# Side-chain replacements in a nanobody against a MIP18 family-like protein

The target was a MIP18 family-like domain-containing protein from Alphaproteobacteria.

Target sequence: MSDISGKYHSLDPAILECLSDVMDPELGLSVVDLGLVYQALRTPDAVEVALTLTTRACPLGGMIVEEARERLSHRFQDASRIDVRLVWEPVWKPDFITTGGQDLLGRLRRKTF

Starting nanobody sequence: EVQLLESGGGEVQPGGSLRLSCAASGFTFSIYSMSWYRQAPGKQREWVSYINLTGSTYYAESVKGRFTISRDNAKNTLYLQMSSLRAEDTAVYYCAKGGSLLAILLGLDNEIVWGQGTLVTVKP

Structure prediction before any mutation:
Amino acid sequence: MSDISGKYHSLDPAILECLSDVMDPELGLSVVDLGLVYQALRTPDAVEVALTLTTRACPLGGMIVEEARERLSHRFQDASRIDVRLVWEPVWKPDFITTGGQDLLGRLRRKTF
Amino acid sequence: EVQLLESGGGEVQPGGSLRLSCAASGFTFSIYSMSWYRQAPGKQREWVSYINLTGSTYYAESVKGRFTISRDNAKNTLYLQMSSLRAEDTAVYYCAKGGSLLAILLGLDNEIVWGQGTLVTVKP
Repeated sequence: MSDISGKYHSLDPAILECLSDVMDPELGLSVVDLGLVYQALRTPDAVEVALTLTTRACPLGGMIVEEARERLSHRFQDASRIDVRLVWEPVWKPDFITTGGQDLLGRLRRKTF
Repeated sequence: EVQLLESGGGEVQPGGSLRLSCAASGFTFSIYSMSWYRQAPGKQREWVSYINLTGSTYYAESVKGRFTISRDNAKNTLYLQMSSLRAEDTAVYYCAKGGSLLAILLGLDNEIVWGQGTLVTVKP
């Protein structure tokens, strides 16, 4: 049991679908497949997303956040507020990778080696 | 025993060009993202450029259009081609082995590692 369940809300499926096109630059896998989306909340007037990265050493966090914000703004034009933030707690672990993400990484592992 | 050794630094006139190299050893180069950073005297180390394991490239705004990162996995070497150099590009340039999600999944070492740096001086 990680800190996620005590700190963040449910993950809205429509938001996750939109974010499935936002790629982590290391491997080109989506932030959804890698379990990097900690919060995806849709309220009547807002979209609220919390993202993390696999490492704090990644220099591209701002670019990823801006791409997410842009895609969400396009998808949810009736929302008056789109809030996307980069968070570092809890620290991301490989256990957070979804089953789909693990399948994709298995295929990349075979092709790379 | 991961090692990164930068070379190619030197003095150059404004508007000039240099090519930096970073020879890598002690790890499987092809599965790691690689970066260039730089540090001017009295300033914080800042990110310059990033290349992932498939060759996609990213640049800090201050160097876009002037610097090109590339890699040669057969030679275990990272490059930074610098052109249109300016006085503000004067710094020690560092090669860095980044984190790799693929390395984590394969049980390989995933520590960030820095080279010793190579000095680039753009004369005023």

All structures and outcomes here were computed predictions, and none was checked by experiment.

## CDR2 and the neighbouring loops

Round 1 made the replacement p.Tyr50Arg in the binder's CDR2 (numbering is sequential along each chain), where the tyrosine had lain against target Pro25, Pro59 and Leu60. This was expected to hurt binding badly relative to the starting design, which remained the parent. The variant could not be placed reliably, probably because a charged, flexible side chain suited that nonpolar patch poorly.

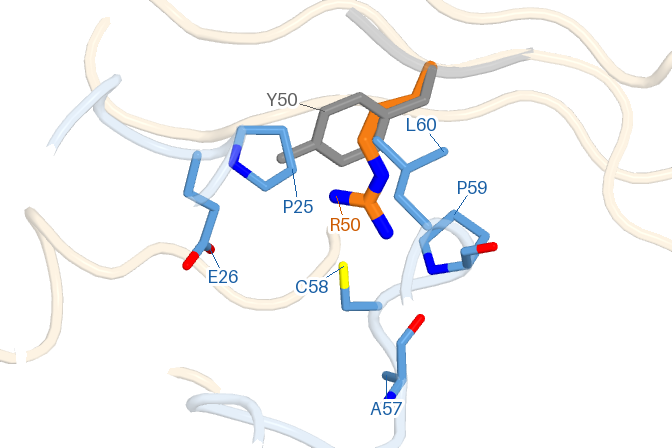
The p.Tyr50Arg variant is overlaid on the parent's pose near target Pro25, Pro59 and Leu60, with the old side chain gray, the new one orange and target residues blue. Here and below, any dashes link polar atoms that lie close in one sampled model; the description keeps to bonds found in a majority of the models.

Round 2 paired p.Asn52Lys with p.Leu106Glu. Binder Asn52 had hydrogen-bonded to the backbone of target Pro25 and touched Glu26, while Leu106 in CDR3 had met target Phe113. The pair was expected to hurt, and no dependable pose emerged. Lysine may have been too long to keep the hydrogen bond, though glutamate beside an aromatic ring could also have contributed.

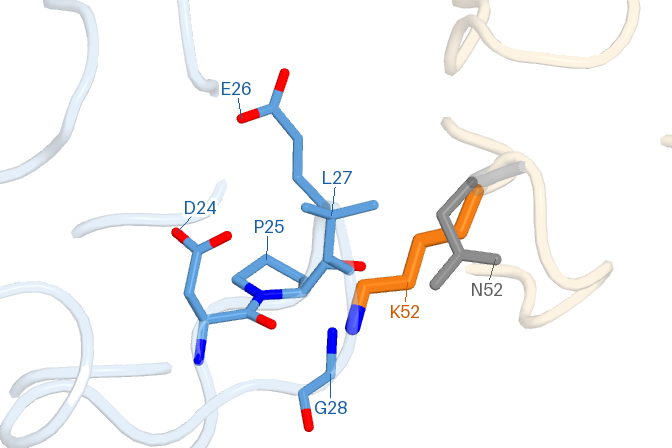
The p.Asn52Lys replacement is superimposed on the parent's pose beside target Pro25, Glu26 and Leu27.

In round 3, p.Tyr58Pro removed a CDR2 ring that had rested on target Pro25, Leu60 and Met63, and p.Ile112Leu altered a CDR3 contact with target Ala57. Together they were expected to do serious harm. The binding geometry was uncertain, but proline seemed the likelier cause, since it offers little surface and constrains the backbone.

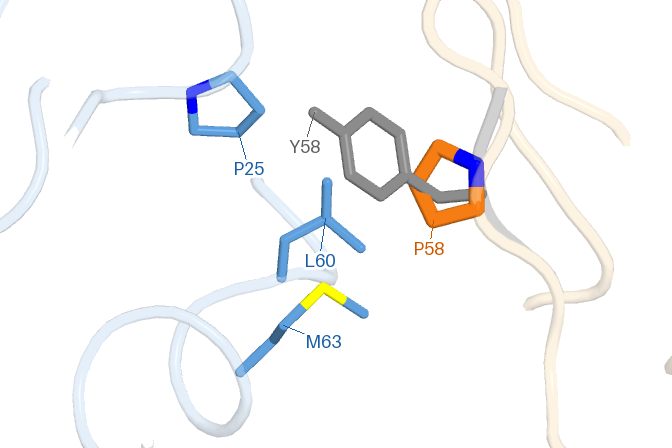
The p.Tyr58Pro replacement is laid onto the parent's pose near target Pro25, Leu60 and Met63.

Round 4 combined p.Ile31Val and p.Ser33Glu in CDR1. The isoleucine had contacted target Phe113, and the serine had grazed target Glu26. These replacements were expected to hurt greatly, and the complex had no trustworthy arrangement. Repulsion between the new glutamate and target Glu26 was plausible, although the shorter valine was not tested separately.

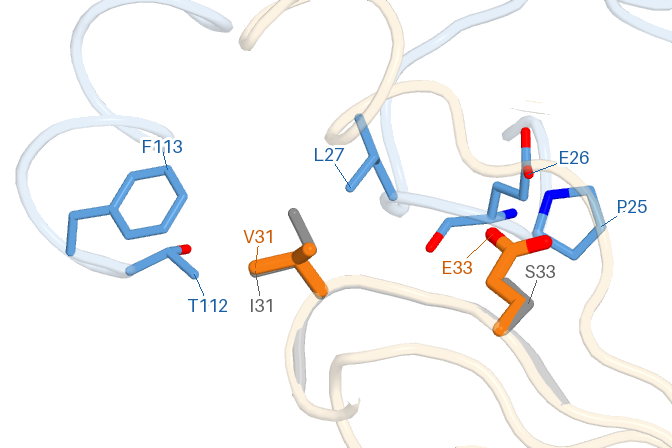
The p.Ile31Val and p.Ser33Glu replacements are overlaid on the parent's pose with target Glu26 and Phe113.

Round 5 introduced p.Leu101Asp and p.Ile104Glu in CDR3. Binder Leu101 had nestled among target Leu27, Leu34, Trp92 and Leu105, and binder Ile104 had touched target Pro94. Binding was expected to suffer. No reliable pose was found, presumably because carboxylates are costly to take out of water and press against hydrophobic side chains.

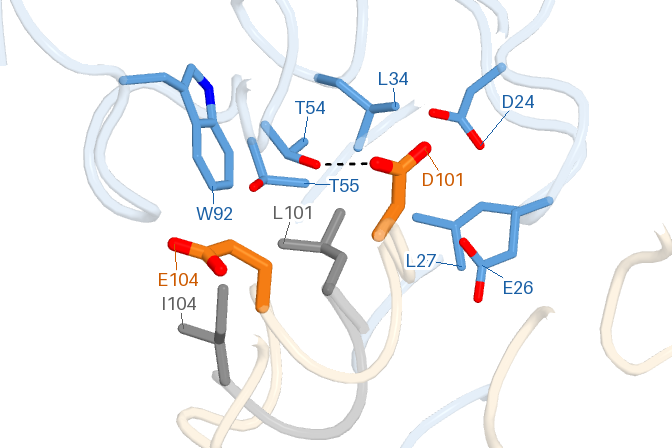
The p.Leu101Asp and p.Ile104Glu replacements appear with target Leu27, Leu34, Thr54 and Trp92.

Round 6 brought p.Tyr50Gln and p.Tyr58Trp to CDR2, whose tyrosines had between them covered target Pro25, Pro59, Leu60 and Met63. The combination was expected to hurt. Its placement was unresolved, so lost aromatic packing at binder position 50 and an oversized ring at 58 both remained possible causes.

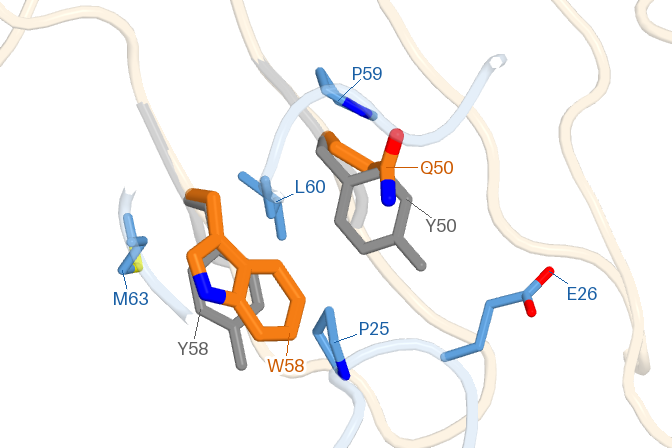
The p.Tyr50Gln and p.Tyr58Trp replacements are superimposed on the parent's pose by target Pro25, Pro59, Leu60 and Met63.

## CDR3 and CDR2 around target Pro25 and Glu26

Round 7 tested p.Gly99Leu in CDR3, where the glycine had only brushed target Glu26. The replacement was expected to hurt, even though the leucine reached target Thr55. The loop may have needed glycine's small size or backbone freedom more than an added contact.

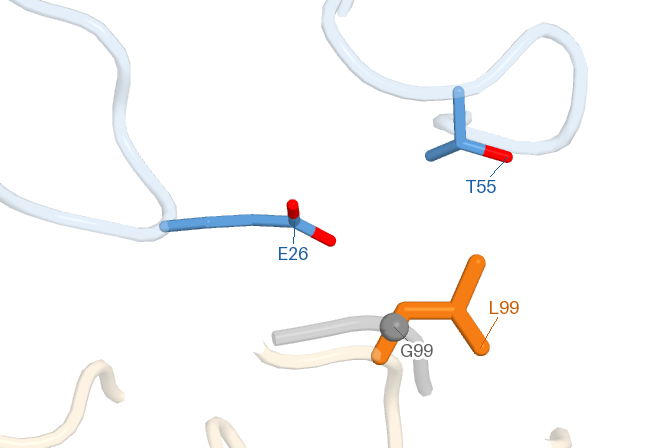
The p.Gly99Leu replacement is shown with target Glu26 and Thr55.

Round 8 joined p.Tyr58Ile to p.Ser100Tyr. Binder Tyr58 had covered target Pro25, Leu60 and Met63, and the backbone of CDR3 Ser100 had hydrogen-bonded to target Glu26. The expected harm was large, and the model settled on no credible pose. Isoleucine may have been a poor substitute for a flat ring, or the new tyrosine may have crowded CDR3.

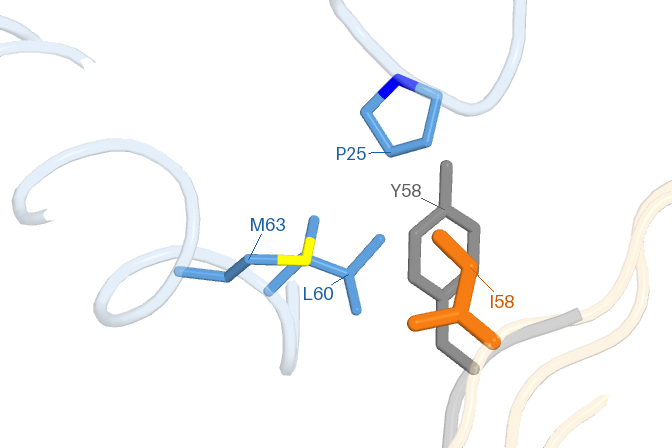
The p.Tyr58Ile replacement appears beside target Pro25, Leu60 and Met63.

In round 9, p.Tyr58Met and p.Ser100Asn replaced the same packing ring and hydrogen-bonded serine. This pair was also expected to hurt severely. With no reliable contacts to inspect, it suggested only that a flexible hydrophobe at binder position 58, a larger polar group at 100, or both, fitted poorly.

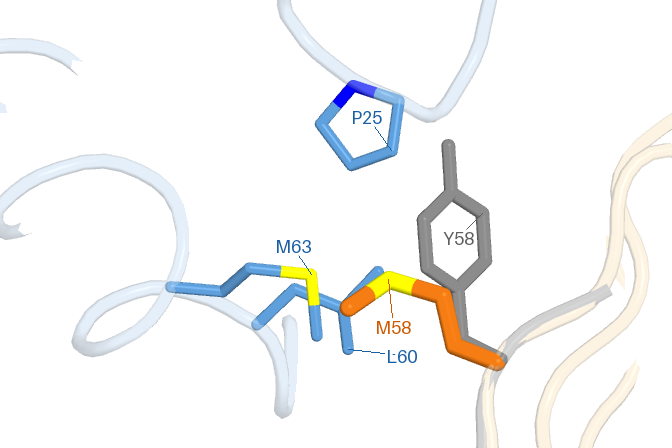
The p.Tyr58Met replacement is laid onto the parent's pose near target Pro25, Leu60 and Met63.

Round 10 made p.Leu106Thr, changing the CDR3 leucine that had leaned on target Phe113. It was expected neither to help nor to hurt, and was not kept. Threonine only skimmed target Arg109 and Phe113, while binder Leu53 gained contact with target Glu26. The original contact was probably dispensable or readily compensated.

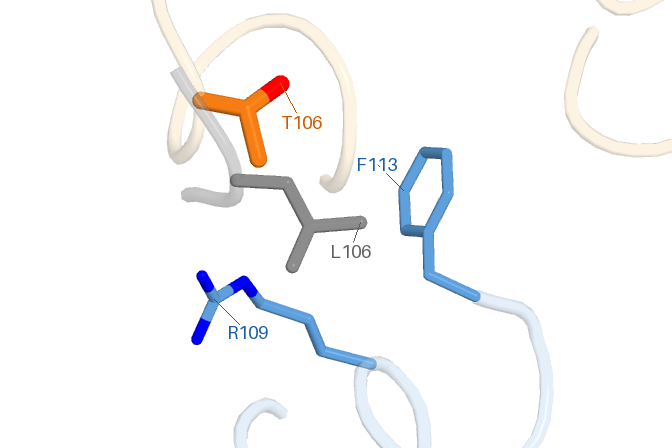
The p.Leu106Thr replacement is shown with target Arg109 and Phe113.

Round 11 combined p.Tyr58His with p.Ser100Asp, again changing the ring on target Pro25, Leu60 and Met63 and the serine bonded to target Glu26. Binding was expected to suffer heavily, and the variant could not be positioned with confidence. Histidine is smaller and more polar than tyrosine, and aspartate could have repelled target Glu26, so either might have been responsible.

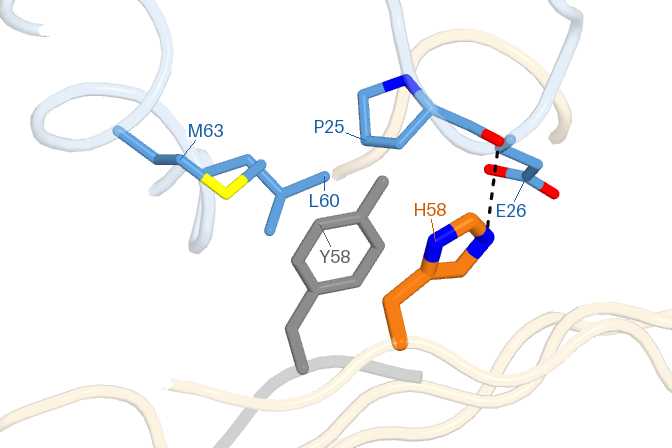
The p.Tyr58His replacement appears with target Pro25, Glu26, Leu60 and Met63.

## CDR2 from target Leu27 to Leu60

Round 12 tried p.Leu53Phe at a CDR2 contact with target Leu27. No real change in binding was expected, so the starting design stayed the parent. Phenylalanine kept that contact. Target Glu26 gained hydrogen bonds with binder Ser33 and Gly99 and packing from Tyr50, but lost its bond to Ser100, and binder Leu101 left target Trp92. The gains and losses may have cancelled.

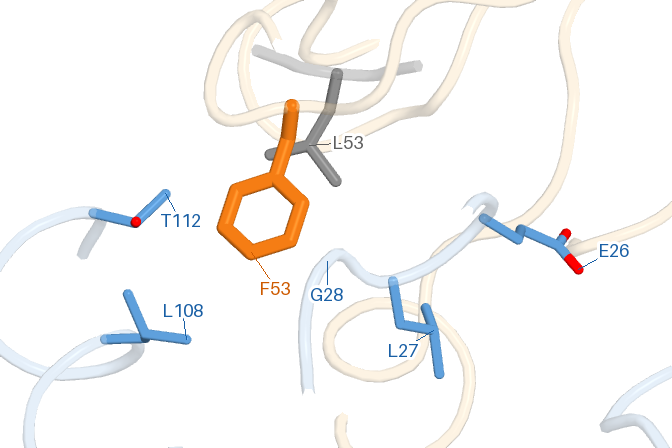
The p.Leu53Phe replacement is shown near target Glu26, Leu27, Leu108 and Thr112.

Round 13 paired p.Leu53Ile with p.Thr54Leu. Binder Leu53 had touched target Leu27, whereas binder Thr54 had no consistent partner. The pair was expected to help, and this variant became the parent. Ile53 held on to target Leu27 and Leu54 just reached it, while binder Leu102 lost contact with target Thr112. More hydrophobic cover around target Leu27 was a possible reason, but these modest shifts neither explained the gain fully nor singled out either replacement.

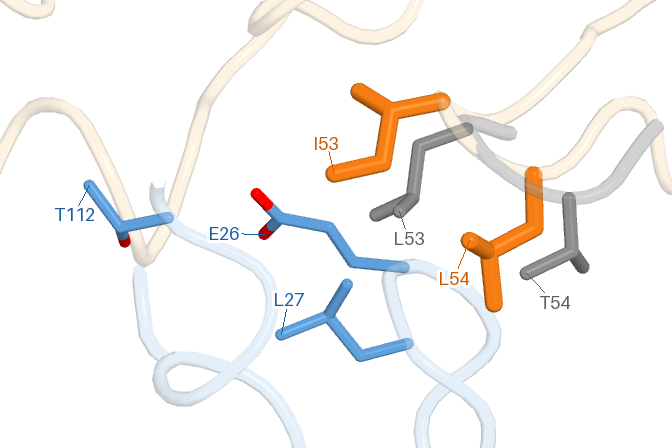
The p.Leu53Ile and p.Thr54Leu replacements appear with target Glu26, Leu27 and Thr112.

Round 14 added p.Tyr50Met and p.Ser100Val to this parent, in which binder Tyr50 had still covered target Pro25, Pro59 and Leu60, and binder Ser100 had only grazed target Glu26. They were expected to hurt considerably. Methionine touched target Pro25 and Glu26 but gave up Pro59 and Leu60, and valine remained marginal. Binder Leu101 lost its backbone hydrogen bond to target Glu26 and traded target Leu105 for Leu34 and Thr54, while binder Ile31 gained target Thr112. The damage therefore seemed to involve both CDR2 packing and the seating of CDR3.

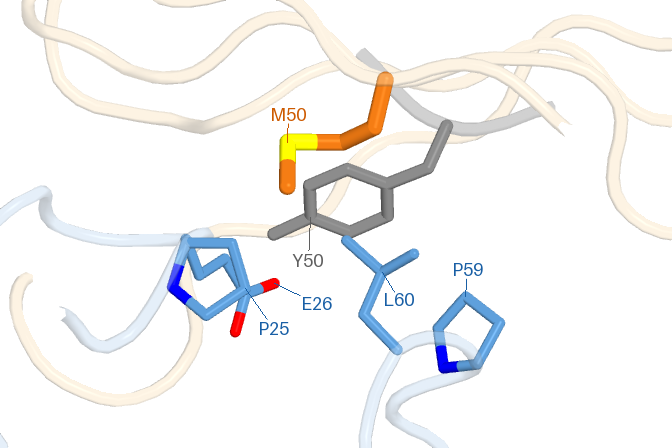
The p.Tyr50Met replacement is shown with target Pro25, Glu26, Pro59 and Leu60.

In round 15, p.Leu54His changed the CDR2 leucine that had lightly touched target Leu27. The replacement was expected to hurt badly, and it left no dependable pose. A polar ring may have suited that leucine poorly, although so slight a contact hardly accounted for the size of the effect.

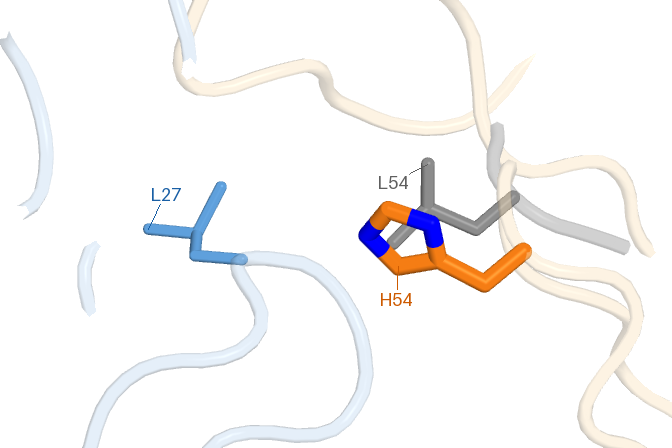
The p.Leu54His replacement appears beside target Leu27.

Round 16 made p.Tyr50Phe, removing only the hydroxyl from the binder ring that had lain on target Pro25, Pro59 and Leu60. This was expected to hurt. Phenylalanine retained target Leu60 but lost the prolines, suggesting that the hydroxyl helped position the ring and that aromatic character alone was insufficient.

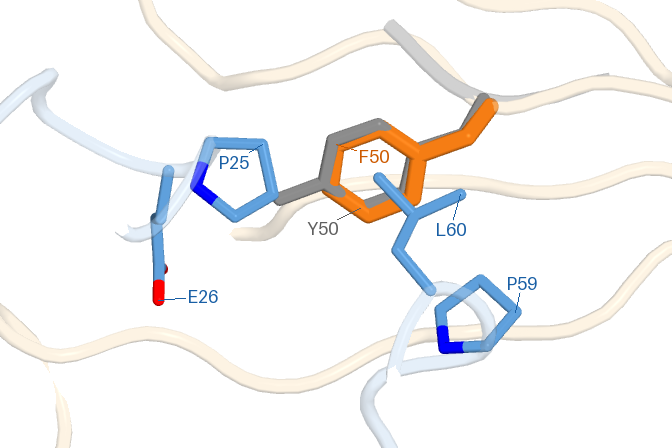
The p.Tyr50Phe replacement is shown near target Pro25, Pro59 and Leu60.

## The hydrophobic stretch of CDR3

Round 17 tested p.Ile104Leu, where the parent's isoleucine had contacted target Thr54, Trp92 and Pro94. The expected effect was neutral, and isoleucine was retained. Leucine still met target Trp92 and Pro94 but not Thr54, so hydrophobic bulk probably mattered more here than exact branching.

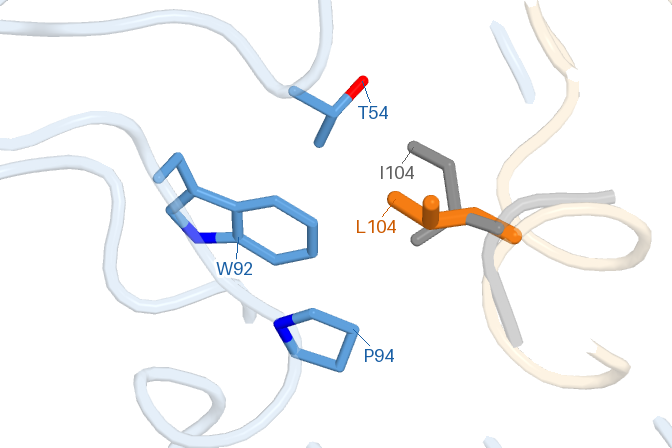
The p.Ile104Leu replacement appears with target Thr54, Trp92 and Pro94.

Round 18 introduced p.Leu102Phe at a CDR3 position that had made only glancing contact with target Glu26. It was expected to help and was carried forward into the parent. The ring lay against target Leu27, Leu105 and Arg109. Its broader face probably bridged surface that leucine had left uncovered, with both the leucines and arginine's long side chain offering suitable partners.

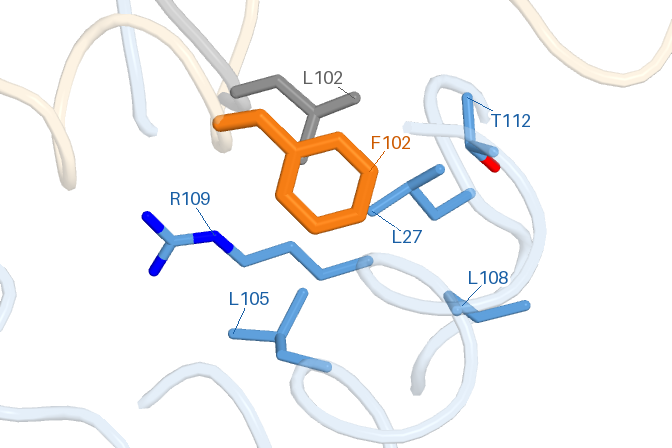
The p.Leu102Phe replacement is shown with target Leu27, Leu105 and Arg109.

Round 19 combined p.Tyr50Arg with p.Leu105Tyr. Binder Tyr50 had covered target Pro25, Pro59 and Leu60, and binder Leu105 had rested on target Pro94. Binding was expected to suffer greatly, and the parent stood. Arginine kept only target Leu60. The new tyrosine met target Leu105, which binder Leu101 gave up while gaining target Leu34, and binder Leu106 picked up target Phe113. Given round 1, arginine could have explained the loss alone, leaving the tyrosine's effect unknown.

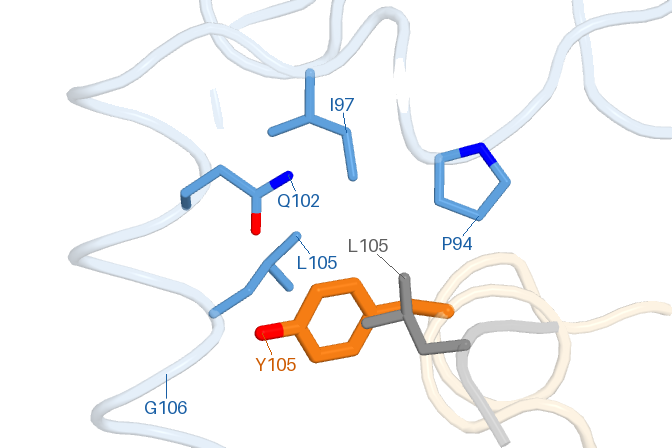
The p.Leu105Tyr replacement appears near target Pro94, Ile97 and Leu105.

## The whole interface

The best design came from round 18 and carried p.Leu53Ile, p.Thr54Leu and p.Leu102Phe. Its interface was modelled with confidence, and it was predicted to bind far better than the starting design.

Final sequence: EVQLLESGGGEVQPGGSLRLSCAASGFTFSIYSMSWYRQAPGKQREWVSYINILGSTYYAESVKGRFTISRDNAKNTLYLQMSSLRAEDTAVYYCAKGGSLFAILLGLDNEIVWGQGTLVTVKP

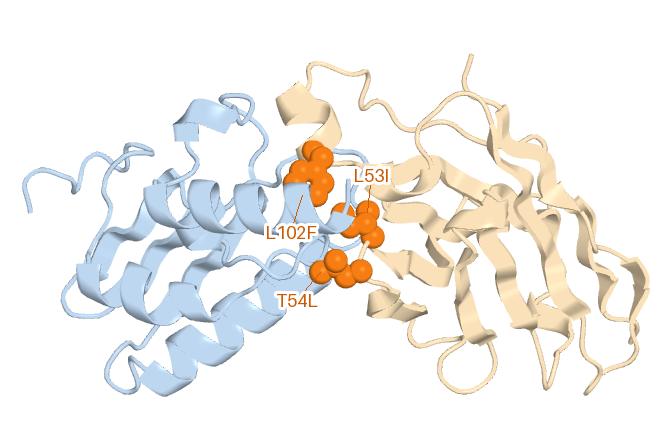
The final complex is shown with the target pale blue, the binder pale orange and the side chains that differ from the start as orange spheres.

The predictions favored a largely hydrophobic binder surface, with hydrogen bonds at target Pro25 and Glu26. Binder Trp47, Tyr50 and Tyr58 covered the patch formed by target Pro25, Pro59, Leu60 and Met63. Position 50 preferred tyrosine even to phenylalanine. The case for Tyr58 rested only on paired replacements, and framework Trp47 was never varied. Binder Asn52 bonded to the backbone of target Pro25 and Glu26, and binder Ile31 met target Phe113.

Around target Leu27, the favored binder residues were the aliphatic Ile53, Leu54 and Leu101 and the aromatic Phe102, with the backbone of Leu101 also bonding to target Glu26. Binder Ile104 and Leu105 extended the nonpolar cover to target Pro94. There was some latitude in the binder, with phenylalanine tolerated at 53, leucine at 104 and threonine at 106.

The predictions argued against charged side chains facing the hydrophobic patches, histidine at binder position 54 and leucine at 99. Less directly, because the evidence came from pairs, they favored keeping binder Ser33 and Ser100 small and uncharged beside target Glu26.